Antibody substitutions at the surface of RusA

The target is the crossover junction endodeoxyribonuclease RusA from Lactococcus phage r1t.

Target sequence: MKFEFEFELDKMPTTQQQKGIKKVKGKLQFYDRRGTNNYSLKAQLMKNKPKECFEKNVPLKLSVTFFYAIKQKKRWWQWKTSRPDLDNLMKNLQDYMTKLRYYSDDSQIVWLEAKKVNDEKNRIEIEITEV

The site spans Lys71 to Trp79, where loops flank a short helical stretch of Lys73, Lys74 and Arg75. Nearby strands contribute Thr65, Phe67, Lys115, Val117, Asp119 and Arg123.

Starting antibody Fv: VH: QVQLVQSGAEVKKPGSSVKVSCKASGGTFSKLALHWVRQAPGQGLEWMGEIDIEYGTIDYNQRFKGRVTITADESTSTAYMELSSLRSEDTAVYYCARWHNNRFGSYIDIWGQGTLVTVSS VL: DIVMTQTPLSLSVTPGQPASISCRSSQSLLPPFGRTFLHWYLQKPGQSPQLLIYEISNRFSGVPDRFSGSGSGTDFTLKISRVEAEDVGVYYCMQNWGDPFTFGQGTKLEIK

This is the structural model for those sequences.
């Protein structure tokens, strides 16, 4: 079984854990800023979620390409060698996909491929296949 | 179809400048990316730089160390390449060419007829 | 700069016989999607260069099927299955992967 989809974003998700500070009733509290910057990613993942879930003990391959918009046309479809780091992008994406039940458990992913690429538009391509 | 017609041959003295024109027709000028390539007599092809009119970007081969200026005039559908501080080794045929770039192909496909620039005292 | 090295620099061929031209890049030209920005141009005597093959193996419009391209990574080949008199000229490989765009030195093809 194979699921394959892509979606555009106005801006790419943030990957660093950022701690904001605010006062609540005169006390300092920390909060996580990532949630407010990743709303469109979550919305696109909810919209594109397949109706059928992969079975619990099936080995999965996950392939992801992160496309970052750049104005220099000659750089399109070439490697993006600048931040953010690809491993942080994957960690953030997989956290959302697990929460949204694309699969039962991250441990089912036995084969992971990820790419970071310059493009005309901010977009993400995702492929999940049974191994 | 896009056609590129260049200005005529020029003879220049060392230390002077030359400005070669490239008039485009048969397409939408504001969507073009135009490249400049030169060829010294009996030699190969050398990329000089580009102007992407749609995106307003200009890029130069650093080998020319700021001696090249590429411009475009949308009102006349004409691009220009100016080479300053001319030397005898700048004697060459100068081509303008269209760069085609999309998800199905990225290449130079249409060339002007070339402009011979001779630098001699 | 990405250096493009062609071999041979000169080639003399009997009409009807095959010809083969090699182009080697100093860096791998593999982009993320298997597209390789490696092209072949022919400059016939007294003419501007003309595109023959784009992205390794795709014949440009109007190019006869006796021309073919192949290769990957750093090693690329242009083949002419049966050389004709009209094929005389200088053949260039060109890359638009890196900055600046660069051409090979050229291979002059002559009829023996």

Antibody residues are marked HC (heavy chain) or LC (light chain) and numbered sequentially along each chain; unmarked residues belong to the target. Every structure and every shift in binding comes from computation, not experiment. Each mutant is built on, and compared with, the best design so far, called the incumbent.

What does LC Phe37Leu do in CDR-L1? It is predicted to be harmless but no help, so the starting design remains the incumbent. An aromatic ring becomes a smaller aliphatic group, but neither antibody can be placed reliably on the target, leaving no contacts to interpret.

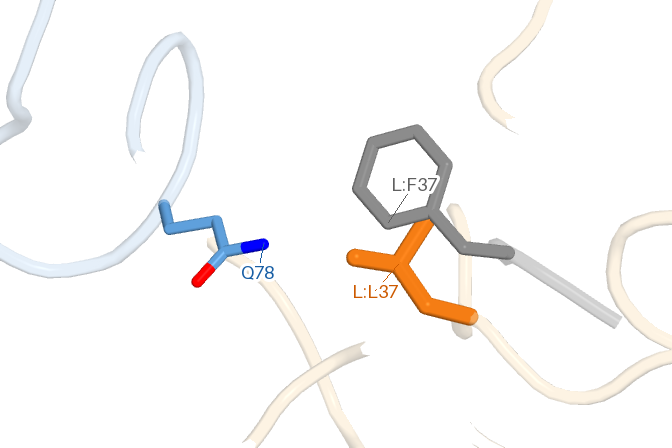
LC Phe37Leu is shown near Gln78, with the old side chain gray, the new one orange and the target blue. Here and below, any dashes link polar atoms that lie close in one sampled model; some don't hold up in repeat predictions, and the text doesn't count them.

How does HC Asn102Thr/HC Phe104Glu/LC Pro31Thr fare? It outperforms in silico and becomes the incumbent. The antibody now adopts a defined position: HC Thr102 in CDR-H3 grazes Trp77, LC Thr31 in CDR-L1 brushes Trp77, Gln78 and Trp79, and HC Glu104 makes no lasting contact. Such light touches do not explain the gain. Altered loop shape may, though no single substitution can be credited.

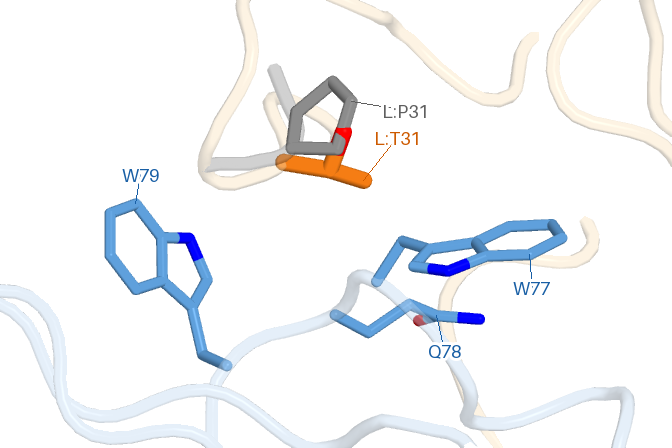
LC Pro31Thr is shown with Trp77, Gln78 and Trp79.

What about HC Trp99Phe/LC Phe101Trp, which swaps aromatics between CDR-H3 and CDR-L3? This mutant is predicted to bind more tightly, and both substitutions are kept. Both positions lie against Lys74 before and after, while the smaller HC ring leaves Lys73. New hydrogen bonds join HC Glu50 to Gln72, HC Asp52 to the Lys73 backbone, and the HC Lys31 backbone to Lys73, although contacts with Lys71 and Lys115 are lost. Together the rings may fit better around the hydrocarbon stem of Lys74.

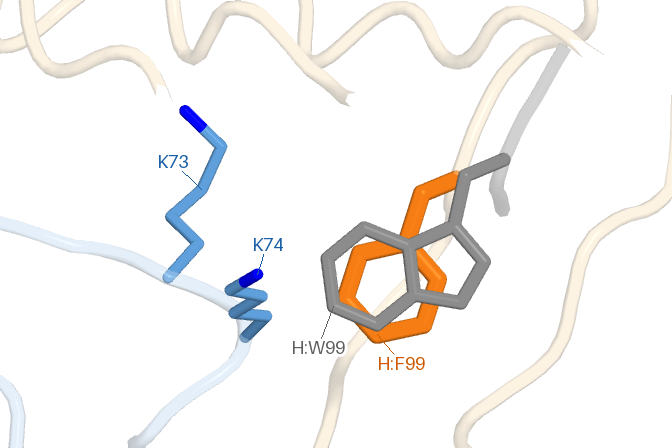
HC Trp99Phe appears beside Lys73 and Lys74.

What is the effect of LC Trp97Leu in CDR-L3? Predicted binding hardly moves, and the incumbent stays. Leucine rests against Gln78, which tryptophan only skims, but LC Pro32 loses its packing with Trp77 and contacts around Lys73 reshuffle. The gains and losses seem to cancel.

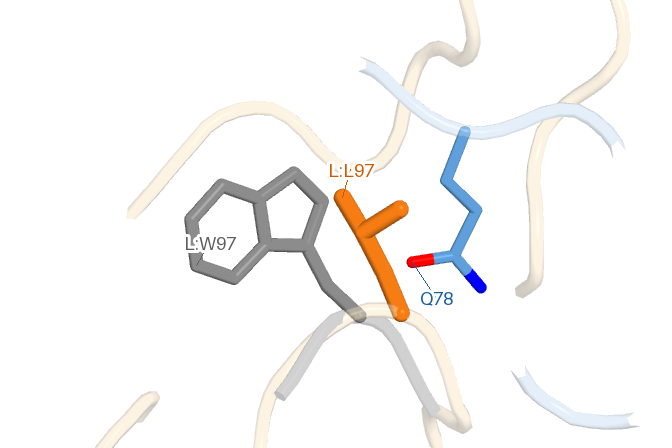
LC Trp97Leu is drawn with Gln78.

What happens with HC Lys31Glu/HC Asp59Gln, in CDR-H1 and CDR-H2? The pair is strongly disfavored by the calculation and is dropped. In the incumbent, the HC Lys31 backbone hydrogen-bonds to Lys73, while HC Asp59 hydrogen-bonds to Gln72 and forms a salt bridge with Lys74. The mutant has no dependable placement at all. Removing a counter-charge for Lys74 is a plausible cause, but neither substitution is tested alone.

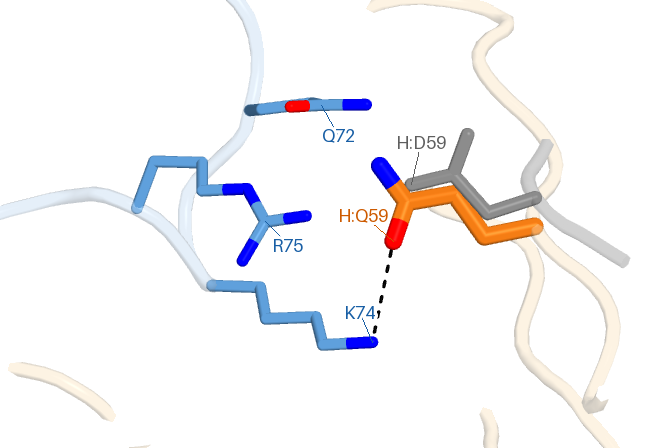
HC Asp59Gln is shown with Gln72, Lys74 and Arg75.

How does HC Leu32Gln/HC Asp59Gln/LC Trp97Thr compare? It is predicted to bind more weakly and is set aside. HC Gln59 hydrogen-bonds to Lys74, but the salt bridge and the bond to Gln72 are gone. HC position 32, in CDR-H1, still only grazes Lys73, as LC position 97 does Gln78. Two unfavorable mutants now share HC Asp59Gln, suggesting that a neutral amide is a poor stand-in for the acid.

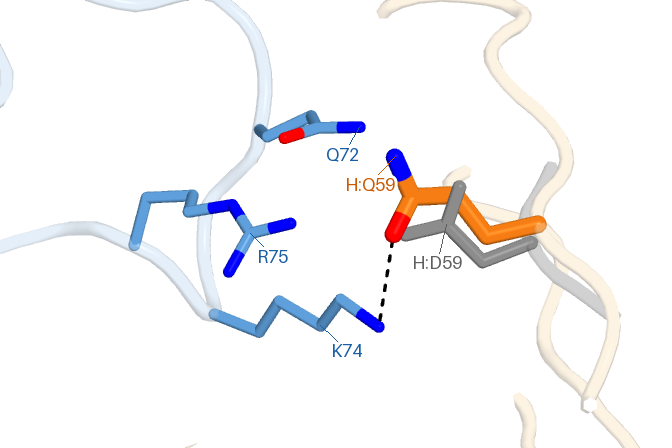
Gln72, Lys74 and Arg75 are drawn around HC Asp59Gln.

What does HC Ala33Glu do in CDR-H1? The calculation is indifferent, so alanine stays. Where alanine just reaches Lys73, glutamate hydrogen-bonds to the Lys74 backbone, and HC Arg103 gains a salt bridge with Asp119. However, HC Lys31 and HC Asp59 lose their hydrogen bonds to Lys73 and Gln72, respectively. The extra acid apparently trades one set of polar contacts for another.

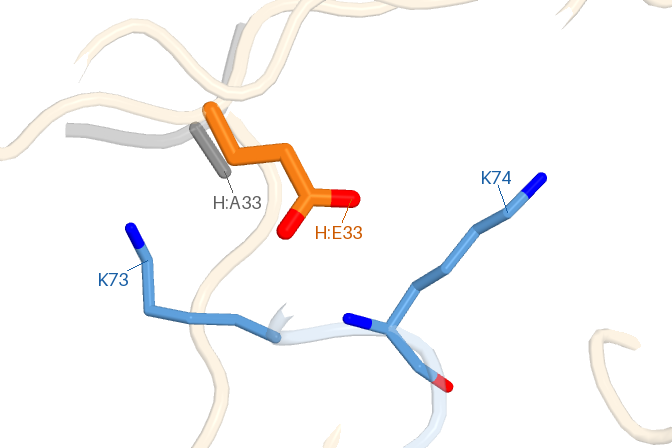
HC Ala33Glu appears with Lys73 and Lys74.

How does LC Phe37Leu fare on the present incumbent? Here it is expected to help, and it is carried forward. Phenylalanine presses against Gln78, whereas leucine scarcely meets it, so added contact is not the explanation. The smaller side chain may ease crowding. Since the same substitution is neutral in the starting design, its value seems to depend on the surrounding residues.

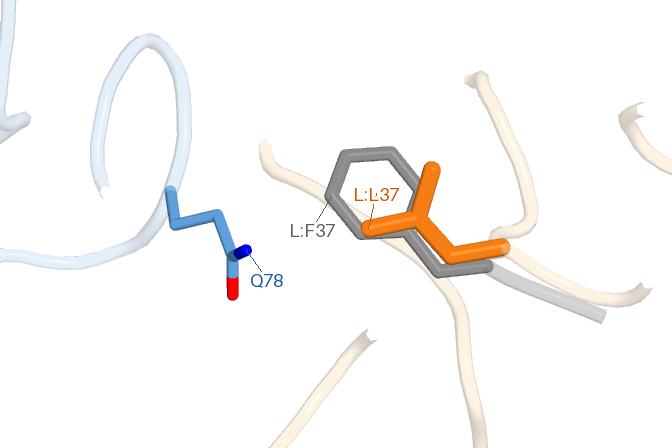
LC Phe37Leu is shown next to Gln78.

What follows from HC Asn101Tyr in CDR-H3? The mutant underperforms in silico, and asparagine is retained. Asparagine hydrogen-bonds to the Lys73 backbone and lies against Trp77; tyrosine gives up both to lean on Trp76. New packing elsewhere apparently cannot replace a short polar side chain that reaches the target's backbone.

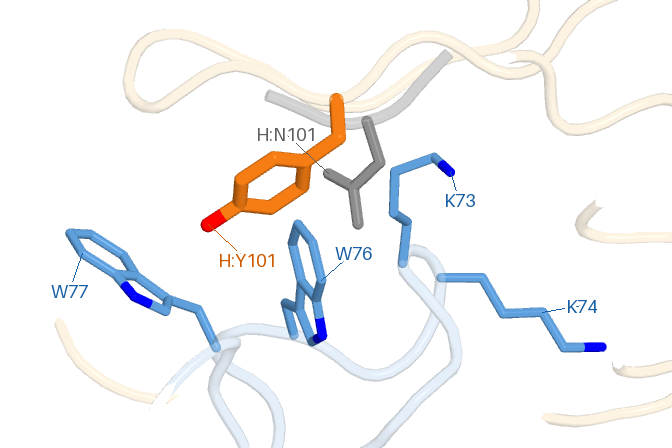
HC Asn101Tyr is drawn with Lys73, Lys74, Trp76 and Trp77.

And LC Thr36Lys/LC Trp97Leu? This pair is expected to hurt and is not kept. LC position 36, in CDR-L1, has no stable target contact with either side chain. Leucine again settles against Gln78, and other contacts appear, so the interface does not explain the loss. Because LC Trp97Leu alone is neutral on an earlier incumbent, suspicion falls on the lysine, whose charge may suit this basic site poorly.

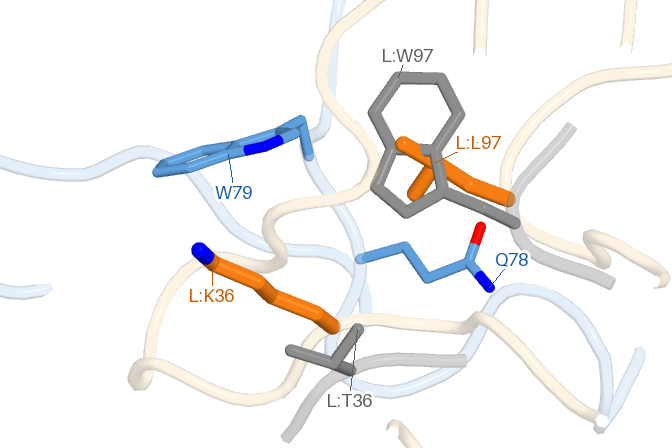
LC Thr36Lys/LC Trp97Leu is shown with Gln78 and Trp79.

Where does LC Thr31Ile/LC Asn96Ser stand? It comes out about level in silico, leaving the incumbent in place. Isoleucine makes fuller contact with Gln78 than threonine does, while LC position 96 in CDR-L3 stays at that residue's fringe. The LC Leu30 backbone gains a hydrogen bond to Trp79 as HC Thr57 loses one to the Lys71 backbone, perhaps an even exchange.

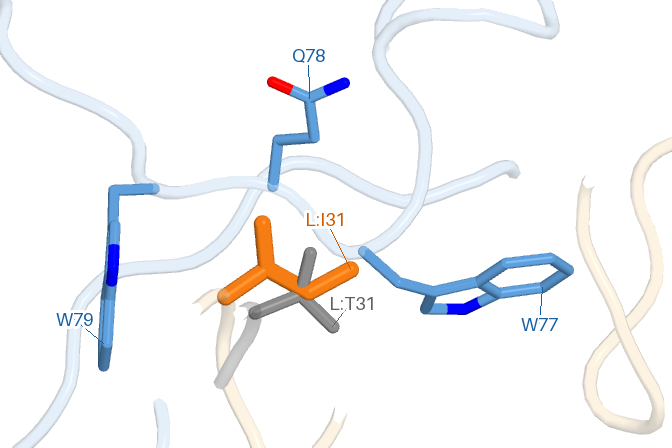
LC Thr31Ile appears with Trp77, Gln78 and Trp79.

What comes of HC Glu50Asp/HC Tyr55Trp/HC Arg103Tyr? Predicted binding is about the same, and none of the substitutions is adopted. In CDR-H2, the shorter acid keeps the Lys74 salt bridge but loses the Gln72 hydrogen bond, while tryptophan extends tyrosine's coverage of Lys71 and Trp76 to Gln72 and Lys73. In CDR-H3, HC Tyr103 removes a positive charge near Arg123 and hydrogen-bonds to it and to Trp77. A richer set of contacts thus brings no computed advantage, though opposing effects could be hidden in the combination.

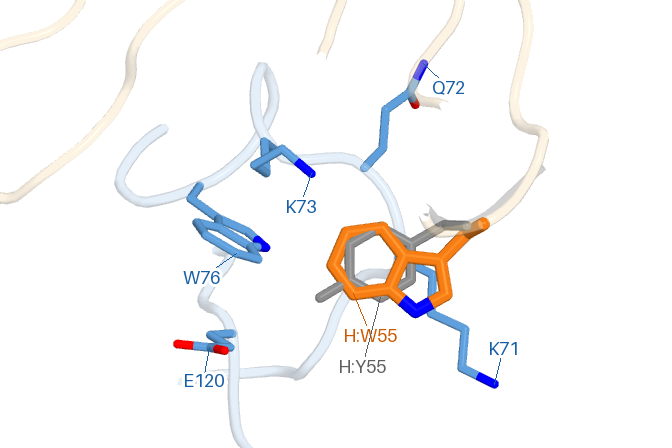
HC Tyr55Trp is shown with Lys71, Gln72, Lys73, Trp76 and Glu120.

How does HC Phe99Gln/LC Trp97Ser do? It is predicted to bind far more weakly and is discarded. Glutamine hardly reaches Lys74, where phenylalanine sits snugly, and HC Glu50 loses both its packing with Lys74 and its hydrogen bond to Gln72. Serine, like tryptophan, only brushes Gln78. Loss of an aromatic wall beside Lys74 is the likelier cause, although serine may contribute.

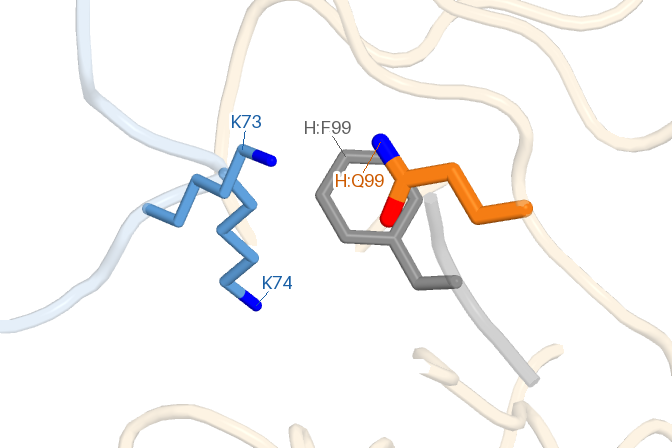
HC Phe99Gln is drawn beside Lys73 and Lys74.

What about HC Asp52Tyr/LC Thr31Val/LC Trp97Met? The calculation disfavors it, so the incumbent holds. In CDR-H2, tyrosine lies against Lys73 and Trp76 but forfeits aspartate's salt bridge with Lys73 and hydrogen bond to its backbone. HC Glu50 also loses its salt bridge with Lys74. Valine adds packing with Gln78, while methionine remains marginal there. The decline probably reflects exchanging charge pairing for bulk.

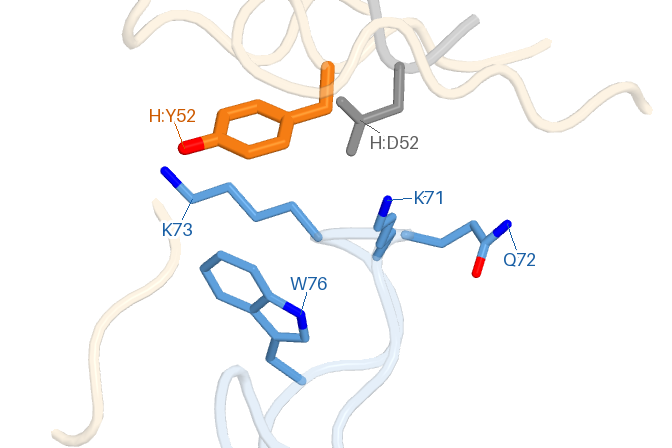
HC Asp52Tyr appears with Lys71, Gln72, Lys73 and Trp76.

What does LC Asn96Ser do by itself? It is predicted to be harmless, without a benefit that would earn it a place. Both small polar side chains only skim Gln78. Elsewhere, HC Arg103 pairs with Asp119 and LC Thr31 closes on Gln78, to no evident effect.

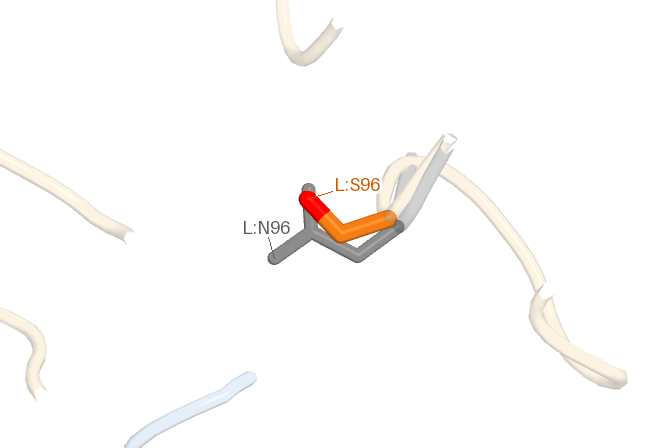
LC Asn96Ser is shown with no target residue near enough to draw.

How does HC Ile58Thr/LC Trp97Leu/LC Trp101Phe compare? It underperforms in silico and is not carried forward. Threonine in CDR-H2 picks up a faint contact with Gln72, but its neighbors HC Thr57 and HC Asp59 lose their packing and hydrogen bond there. Leucine again rests on Gln78, and phenylalanine still meets Lys74. Either a disturbed CDR-H2 or the smaller ring could be responsible.

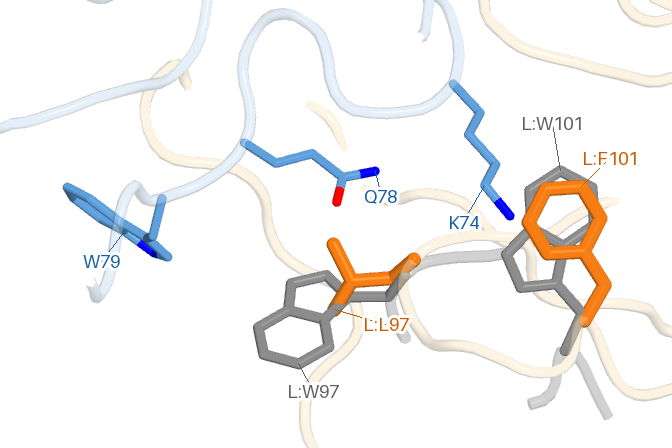
LC Trp97Leu/LC Trp101Phe is drawn with Lys74, Gln78 and Trp79.

The best design overall carries HC Trp99Phe/HC Asn102Thr/HC Phe104Glu and LC Pro31Thr/LC Phe37Leu/LC Phe101Trp. It is predicted to bind far more tightly than the start, through a confidently modelled interface.

Final sequence: VH: QVQLVQSGAEVKKPGSSVKVSCKASGGTFSKLALHWVRQAPGQGLEWMGEIDIEYGTIDYNQRFKGRVTITADESTSTAYMELSSLRSEDTAVYYCARFHNTREGSYIDIWGQGTLVTVSS VL: DIVMTQTPLSLSVTPGQPASISCRSSQSLLTPFGRTLLHWYLQKPGQSPQLLIYEISNRFSGVPDRFSGSGSGTDFTLKISRVEAEDVGVYYCMQNWGDPWTFGQGTKLEIK

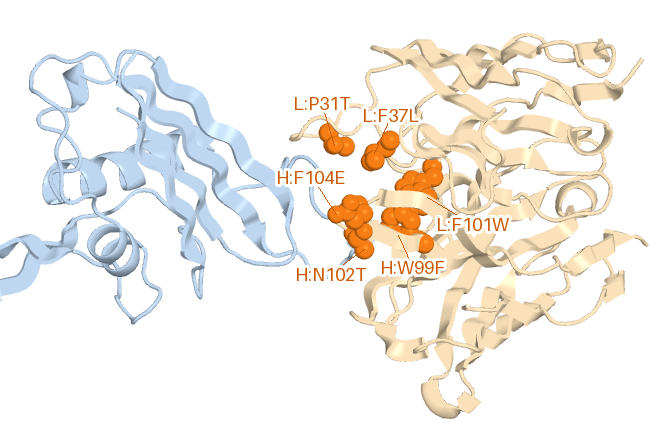
The final complex shows the target in pale blue and the antibody in pale orange, with side chains that differ from the start as orange spheres.

What does this target want from a binder? The predictions favor well-placed acids facing its basic helix: HC Asp52 and HC Glu54 for Lys73, HC Glu50 for Lys74, and HC Asp59 and LC Asp99 for both Lys74 and Arg75. They also favor aromatics flanking Lys74, with HC Phe99 and LC Trp101 the best pairing tried. Short polar side chains at HC Asn101 and HC Thr57 reach the target's backbone. Around this core, HC Tyr55 covers Lys71 and Trp76, LC Pro32 lies across Trp77 to Trp79 and Val117, and LC Phe33 meets Phe67 and Val117.

Near Gln78, the predictions prefer leucine to phenylalanine at LC position 37 once the core is in place, and extra packing earns nothing evident. They argue against tyrosine at HC position 101 and, on the evidence of combined substitutions, against removing the acids at HC positions 52 and 59 or replacing the ring at HC position 99 with a polar side chain.